# A helical minibinder against a Sphingobium acyl-CoA transferase

The site on this Sphingobium acyl-CoA transferase posed a mixed chemical problem. Its strands and loops placed carboxylates and hydroxyls beside aromatic rings and prolines, so a binder had to cover nonpolar surface without stranding polar groups away from water.

Target sequence: MSHRLQVLAAVKAVIANALPTCEIVGLTNEADRPLRISPLDTIVIRDGDPGEPAIDLSPPAYHFDHSIPVELMTLASPNVDMRERLDQRAGAIGAGIASDPFLAGLCTFIDVTALEIVDAVVPGGASQLVGQFEIIASYSTSSPLG

Starting binder, a 73-residue minibinder: NSLSSEEEERLEGLRRNARRIIRKFVGWIERKKGEGNVEAIIEQKKEKLKNDFPELDSEELDRELDRLLAEVL

Computed backbone of the complex, before any changes:
Amino acid sequence: MSHRLQVLAAVKAVIANALPTCEIVGLTNEADRPLRISPLDTIVIRDGDPGEPAIDLSPPAYHFDHSIPVELMTLASPNVDMRERLDQRAGAIGAGIASDPFLAGLCTFIDVTALEIVDAVVPGGASQLVGQFEIIASYSTSSPLG
Amino acid sequence: NSLSSEEEERLEGLRRNARRIIRKFVGWIERKKGEGNVEAIIEQKKEKLKNDFPELDSEELDRELDRLLAEVL
């Protein structure tokens, strides 16, 4: 398994441990899973973009700052402060990252961007708030495909 | 007989790799210094550098890291 995939799997594990009651969608070999299975409790993680590496030669080393998008999904409810729920979940993920900023030694560091909250309307008229941020994993490989 | 030109060039390449990693880490510490206990994190990084670069002098790597940290802390 490439170093890139090991980093992605470890990021997923950090999020799963931080929010064990949420369903994680993405980074799996799952067929045709609808995003709306549990939107109030759903976290979407995508492969993201390793970006252009900084390259050292002799021996070769490729230094990536890999941007990994994360979306926190919730629906409107009269008894739930959606913004507070998204903020609490983002905070839990942030705390999980802070407790292991080297991702079990896979990374030079792992960091996060600021949470952005956006409105979304789904078919059928339900309102949805989505929290978006990126996890930045800095890691090095001996190969551009690693 | 201890170091050929090729071996010295390879070791210098490893030093460049380690320095880039050190510089990236120091930049991250600069962003994190207001968030709490960076001292323990720095010690963990020193251990990781020793393990990742066993052919390099670990005391020299520690001094380089500490030198750059002094510029941002």
């Amino acid at each position: 398994m490439s170093h890139r995939l090991q980093v992605l799997a470890a990021v997923k594990a950090v999020i799963a441990n931080a929010l064990p009651t949420c369903e994680i969608v993405g980074l799996t070999n799952e067929a045709d899973r609808p995003l709306r299975i549990s939107p109030l409790d759903t976290i979407v993680i995508r492969d993201g973009d390793p970006g252009e590496p900084a390259i050292d030669l002799s021996p070769p080393a490729y230094h990536f700052d890999h941007s990994i998008p994360v979306e926190l999904m919730t629906l409107a409810s009269p008894n739930v402060d959606m913004r507070e729920r998204l903020d609490q979940r983002a905070g839990a993920i942030g705390a999980g990252i802070a407790s292991d900023p080297f991702l079990a030694g896979l990374c030079t560091f792992i960091d996060v961007t600021a949470l952005e909250i956006v409105d979304a309307v789904v078919p059928g008229g339900a309102s949805q708030l989505v929290g978006q941020f990126e996890i930045i994993a800095s890691y090095s490989t001996s190969s551009p495909l690693g | 007989n201890s170091l050929s030109s090729e071996e010295e060039e390879r070791l210098e390449g490893l030093r460049r790799n380690a320095r880039r990693i050190i510089r990236k880490f120091v930049g991250w510490i600069e962003r994190k210094k207001g968030e709490g206990n960076v001292e323990a994190i720095i010690e963990q990084k020193k251990e990781k550098l020793k393990n990742d670069f066993p052919e390099l002098d670990s005391e020299e790597l520690d001094r380089e890291l500490d030198r750059l940290l002094a510029e941002v802390l």

Nothing was assayed; all structures and effects on binding were predicted by a model. Every swap was made in the binder, and each variant was compared with the baseline, the best design up to that point.

## Helix 1 and the target's strands

With K24A and W28F made together, binding was predicted to be far poorer. K24 had formed a salt bridge with target D65 and a hydrogen bond with target S138, while W28 had rested against target P101 and F109. The variant could not be placed reliably on the target, so neither swap could be blamed individually.

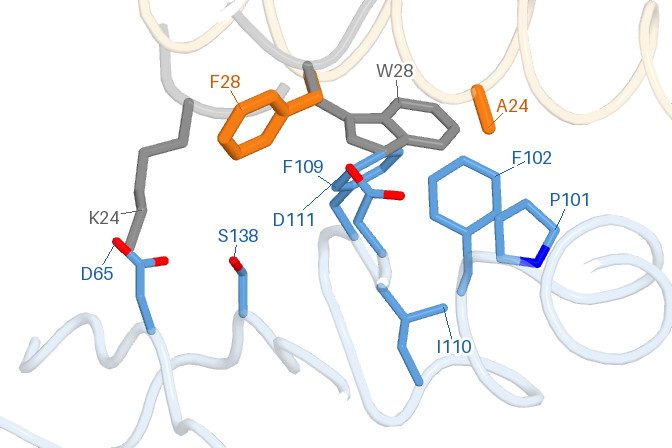
K24A and W28F near target D65, S138, P101 and F109, with old side chains gray, new ones orange and target residues blue. Here and below, any dashes link polar atoms that lie close in one sampled model; the text follows the consensus of the predictions, so the two can differ.

For N17T, the computed verdict was strongly stabilizing, and this variant became the baseline. Asparagine had only grazed target D56, P59, A61 and H63, whereas threonine hydrogen-bonded to D56. Its short, branched side chain probably held the hydroxyl well for that carboxylate. The gain came although binder R16 and K48 lost hydrogen bonds to the target's backbone.

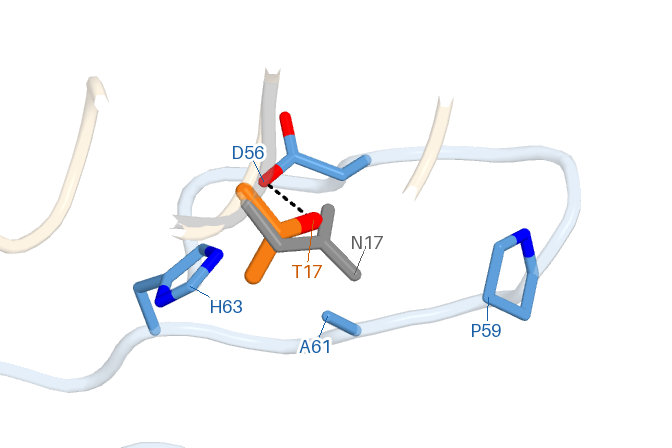
N17T beside target D56, P59, A61 and H63.

## Helix 2 and the loop around target F102

F25V in helix 1, paired with K45M in helix 2, sent predicted binding downward. Both original residues had packed against target F102. Methionine still did, but valine met target F109 instead, and the binder sat differently. Losing the contact between two aromatic rings was a plausible cause, although the swaps were not separated.

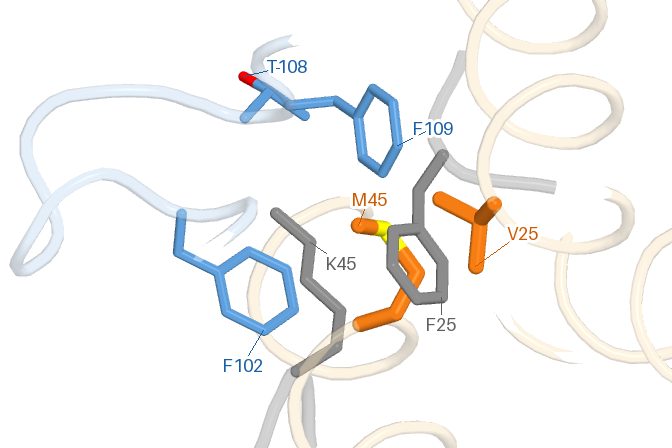
F25V and K45M with target F102, T108 and F109.

I41L raised predicted binding and was carried forward. Both isomers lay against target P101 and F102, but with leucine present, binder W28 also reached F102, and binder K45 and K48 hydrogen-bonded to the backbone of target T108 and G105, respectively. Moving the branch farther from the backbone may have let the helix settle more closely around this nonpolar loop.

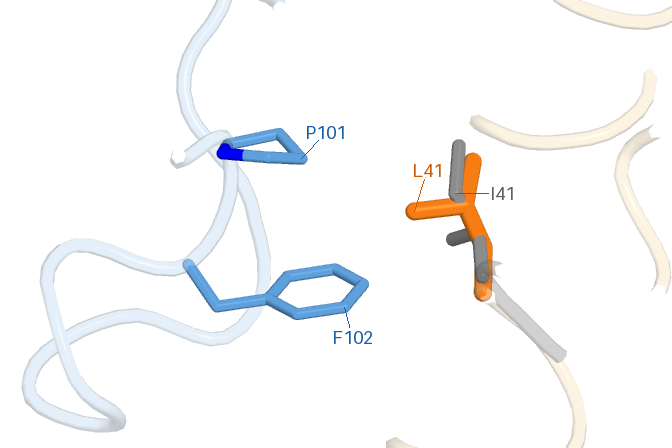
I41L against target P101 and F102.

When Q44A was made, the model expected poorer binding. Glutamine had packed against target F102, which alanine scarcely reached in this variant, suggesting that some cover over the ring had been lost.

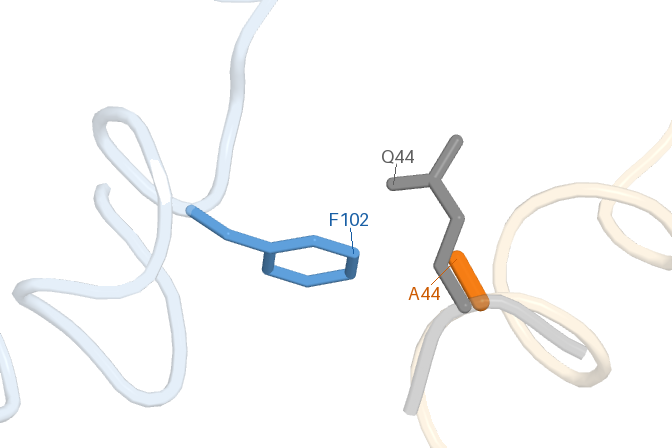
Q44A next to target F102.

The pair K48N and E60D was predicted to stabilize binding, and both swaps entered the baseline. Lysine had packed on target G105 and hydrogen-bonded to its backbone, while asparagine only brushed G105 and target F102. Binder position 60, in helix 3, had no lasting contact either way. Elsewhere, binder K24 gained target F109 and binder R20 left target A54. This variant alone could not divide the credit.

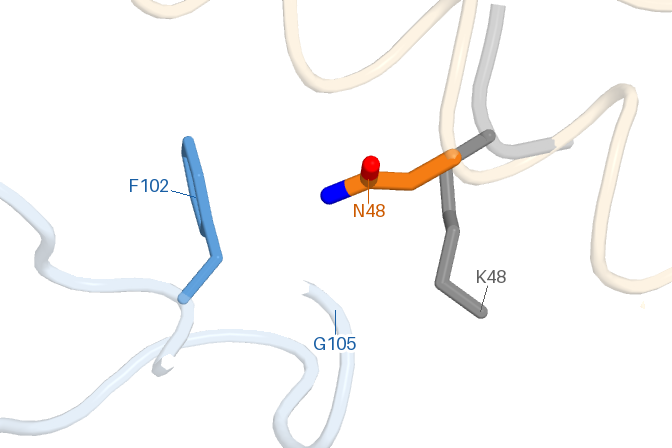
K48N near target F102 and G105.

## Central and outlying positions on helices 1 and 2

The predicted direction for I21E was downward. In helix 1, isoleucine had packed against target H63; glutamate instead contacted and hydrogen-bonded to target T108, while binder K45 lost its hold on T108 and target F102. One new hydrogen bond probably could not repay the cost of drawing a charge out of water into the interface.

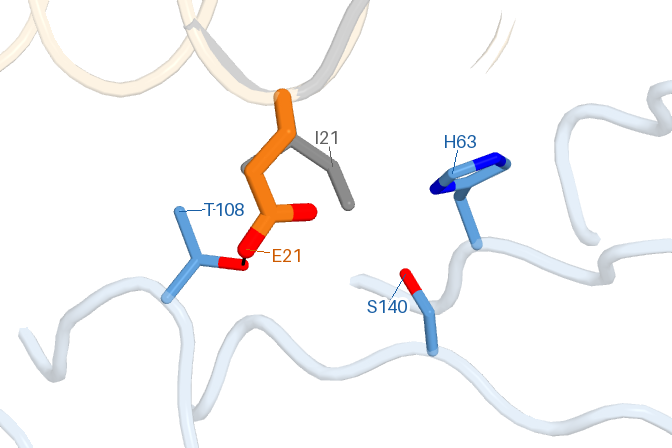
I21E among target H63, T108 and S140.

Combining I21E with D52L lowered predicted binding sharply. E21 again bonded to target T108, and L52, replacing a helix 2 aspartate with no steady contact, just skimmed target G105. New contacts appeared, including a salt bridge from binder K32 to target D111, but binder L14, T17 and W28 lost target P59, D56 and P101, respectively.

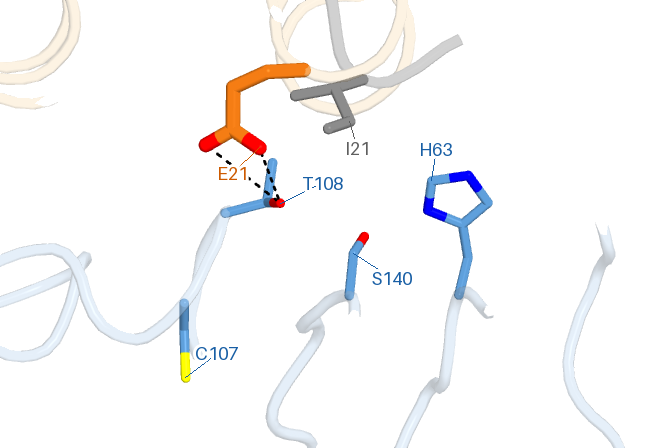
I21E with target H63, C107, T108 and S140.

If I21E was accompanied by A40E, binding was likely to be much poorer. E21 kept the packing on target H63 and hydrogen-bonded to target T108 and S140, yet binder K24 lost target F109 and binder K45 lost target F102 and T108. Position 40, in helix 2, made no stable contact before or after, so its share of the decline was unclear.

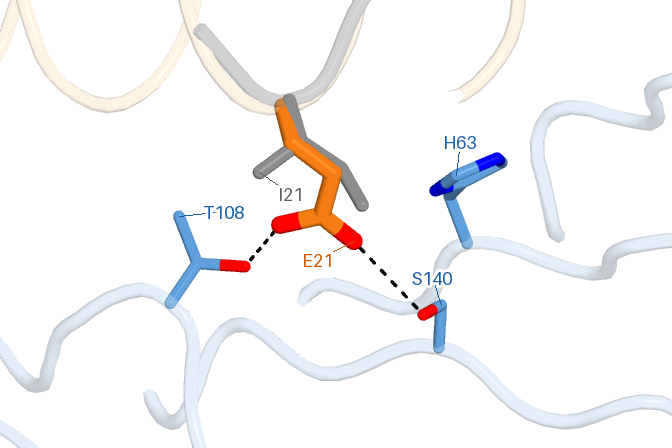
I21E facing target H63, T108 and S140.

W28F alone was computed to be destabilizing. In this baseline, tryptophan spanned target P101, F102 and F109 and hydrogen-bonded to target D111. Phenylalanine, smaller and lacking the indole NH, still touched D111 but lost that bond and the F102 contact; binder K32 gained a salt bridge to D111, while K24 left F109. The indole apparently suited a spot where nonpolar surface bordered an acid.

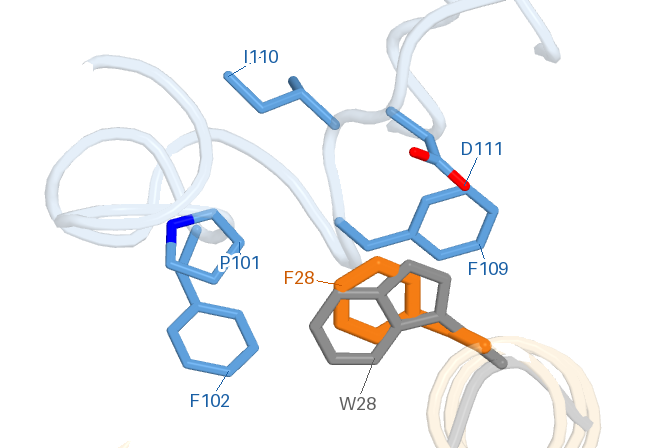
W28F amid target P101, F102, F109 and D111.

D52L by itself drove predicted binding steeply downward. Neither side chain held a target contact, and the changes elsewhere were modest: binder R20 regained target A54 and K24 lost target F109. The contacts did not explain so large a loss. The aspartate may have supported the binder's own fold.

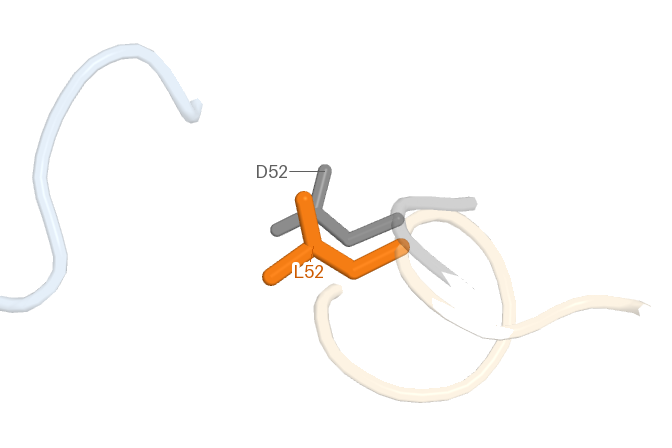
D52L, with no target residue close enough to be drawn.

## The margins of the target's loops

Q44D kept predicted binding about steady. Aspartate packed against target F102 as glutamine had, so this position seemed to tolerate a shorter, charged side chain.

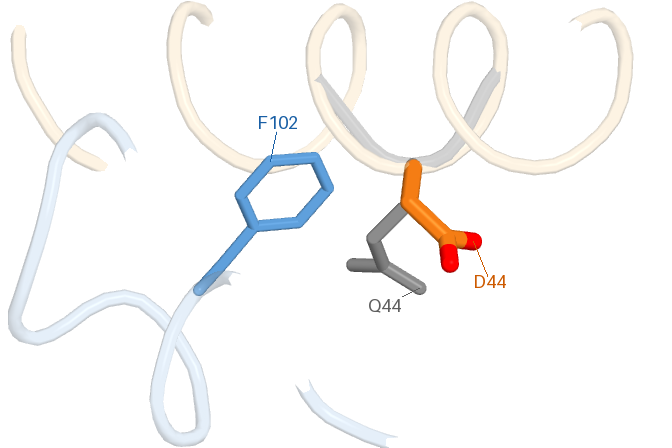
Q44D beside target F102.

With I21E and Q44A together, binding was expected to be far poorer. A44 retained contact with target F102, and E21 packed on target H63 while bonding to target T108 and S140. Binder K24 again lost target F109. Every variant carrying E21 had thus fallen short despite its added hydrogen bonds.

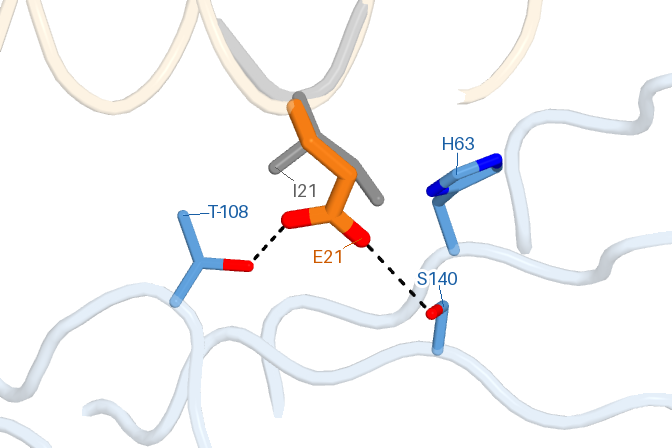
I21E alongside target H63, T108 and S140.

Q44A alone, now on the baseline containing N48 and D60, was predicted to be roughly neutral. This time alanine preserved the packing on target F102, and binder R16 gained a hydrogen bond to the backbone of target L57. Reaching the ring may have mattered more than which side chain did so. The result also pointed to I21E as the main liability in the preceding pair.

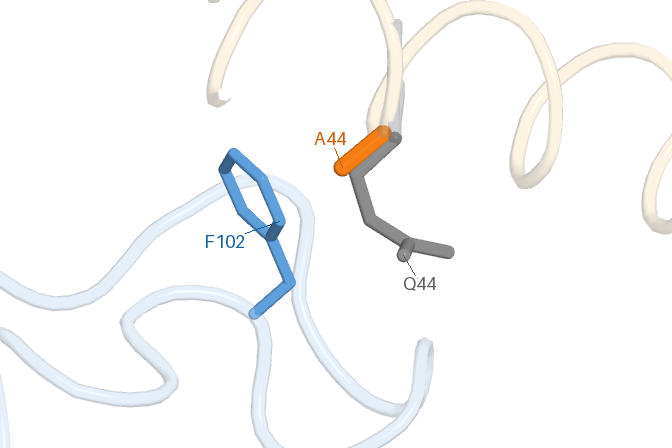
Q44A facing target F102.

R10K moved predicted binding in no clear direction. Early in helix 1, either basic side chain only grazed target S58 and P59, as expected of a peripheral position. Binder K24 lost its hydrogen bond to target S138 without evident cost.

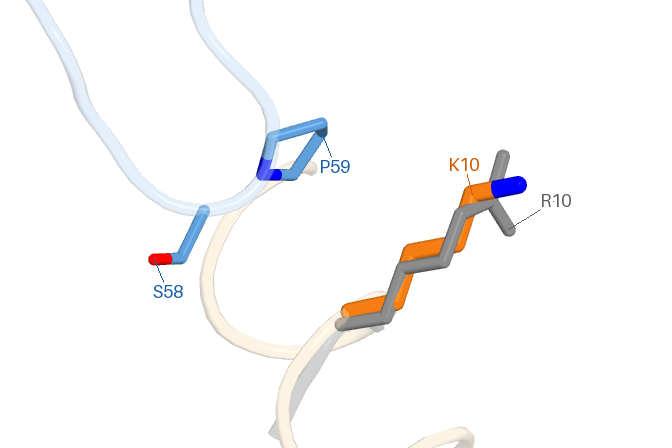
R10K near target S58 and P59.

The reversion N48K lowered predicted binding. Lysine recovered its packing and backbone hydrogen bond at target G105, and binder R20 regained target A54, but binder K24 lost target F109. Because D60 remained, this isolated a preference for asparagine at 48. The longer lysine may have reached the loop at the expense of the fit elsewhere.

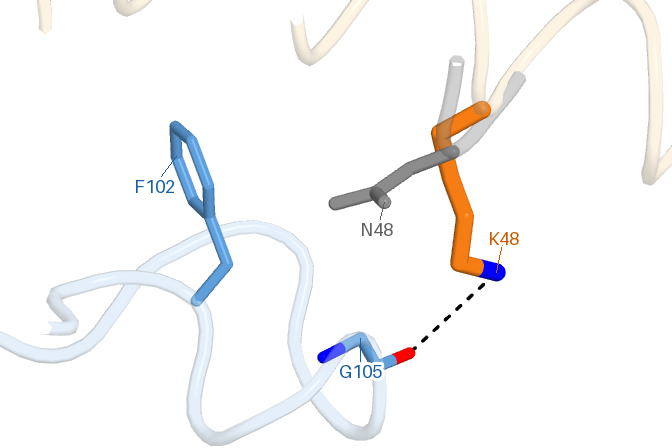
N48K by target F102 and G105.

## Helix 1 opposite target D56

When T17Y was made, the model expected much poorer binding. Tyrosine gave up the hydrogen bond to target D56 and lay against target A61, H63 and S140. Binder R16 gained bonds to target S58, but binder L14, I21 and K24 lost target P59, H63 and S138, respectively. The bulky ring probably displaced the helix.

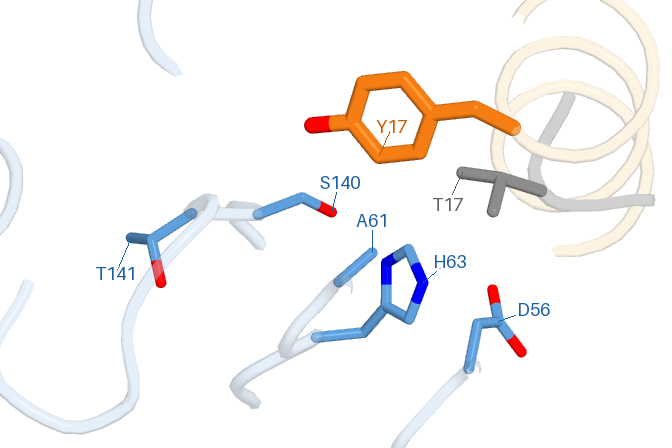
T17Y among target D56, A61, H63 and S140.

The computed verdict on R16S with T17L was strongly destabilizing. Serine lost arginine's slight contact with target L57 and S58, and leucine, unable to hydrogen-bond to target D56, merely brushed target A61 and H63. Binder K24 gained target T108, but the same three neighboring contacts vanished as with tyrosine. That resemblance implicated position 17, although R16S was never tested alone.

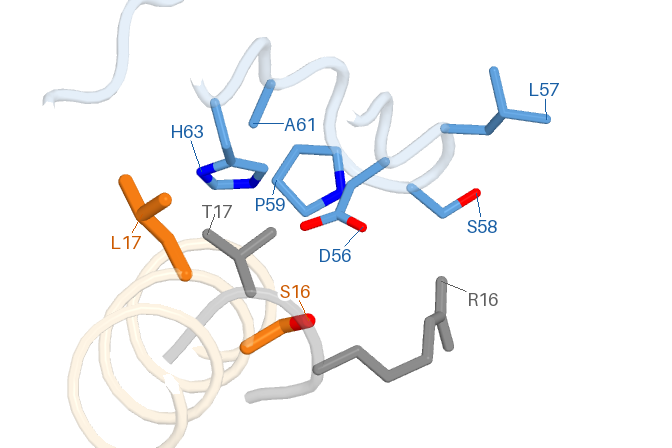
R16S and T17L near target D56, L57, S58, A61 and H63.

## The interface as a whole

The best design carried N17T, I41L, K48N and E60D. It was predicted to bind far better than the starting design, with a confidently modelled interface.

Final binder: NSLSSEEEERLEGLRRTARRIIRKFVGWIERKKGEGNVEALIEQKKENLKNDFPELDSEDLDRELDRLLAEVL

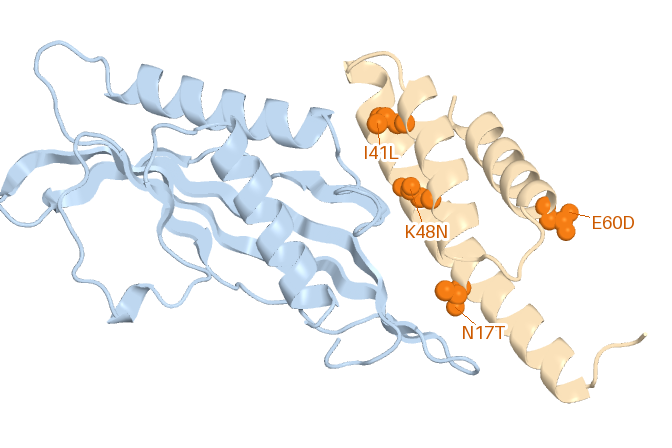
The final complex, with the target pale blue, the binder pale orange and side chains that differ from the start as orange spheres.

Along binder helix 1, the predictions favored a small hydroxyl side chain at 17 for target D56, nonpolar isoleucine at 21 against target H63, and tryptophan at 28 to join the target's aromatic patch to D111. Basic R20, K24 and R31 paired with target D56, D65 and D111, respectively, and L14 covered target P59, although none of these was changed singly.

Target F102 was enclosed by binder F25, W28, L41, Q44 and K45, with leucine preferred to isoleucine at 41. Position 44 was fairly tolerant, as was the peripheral position 10. Asparagine was favored over lysine at 48, and aspartate over leucine at 52 despite its lack of target contact. The predictions argued against larger side chains at 17, an acid at 21 and a smaller ring at 28, and against accepting a new hydrogen bond that cost neighboring contacts.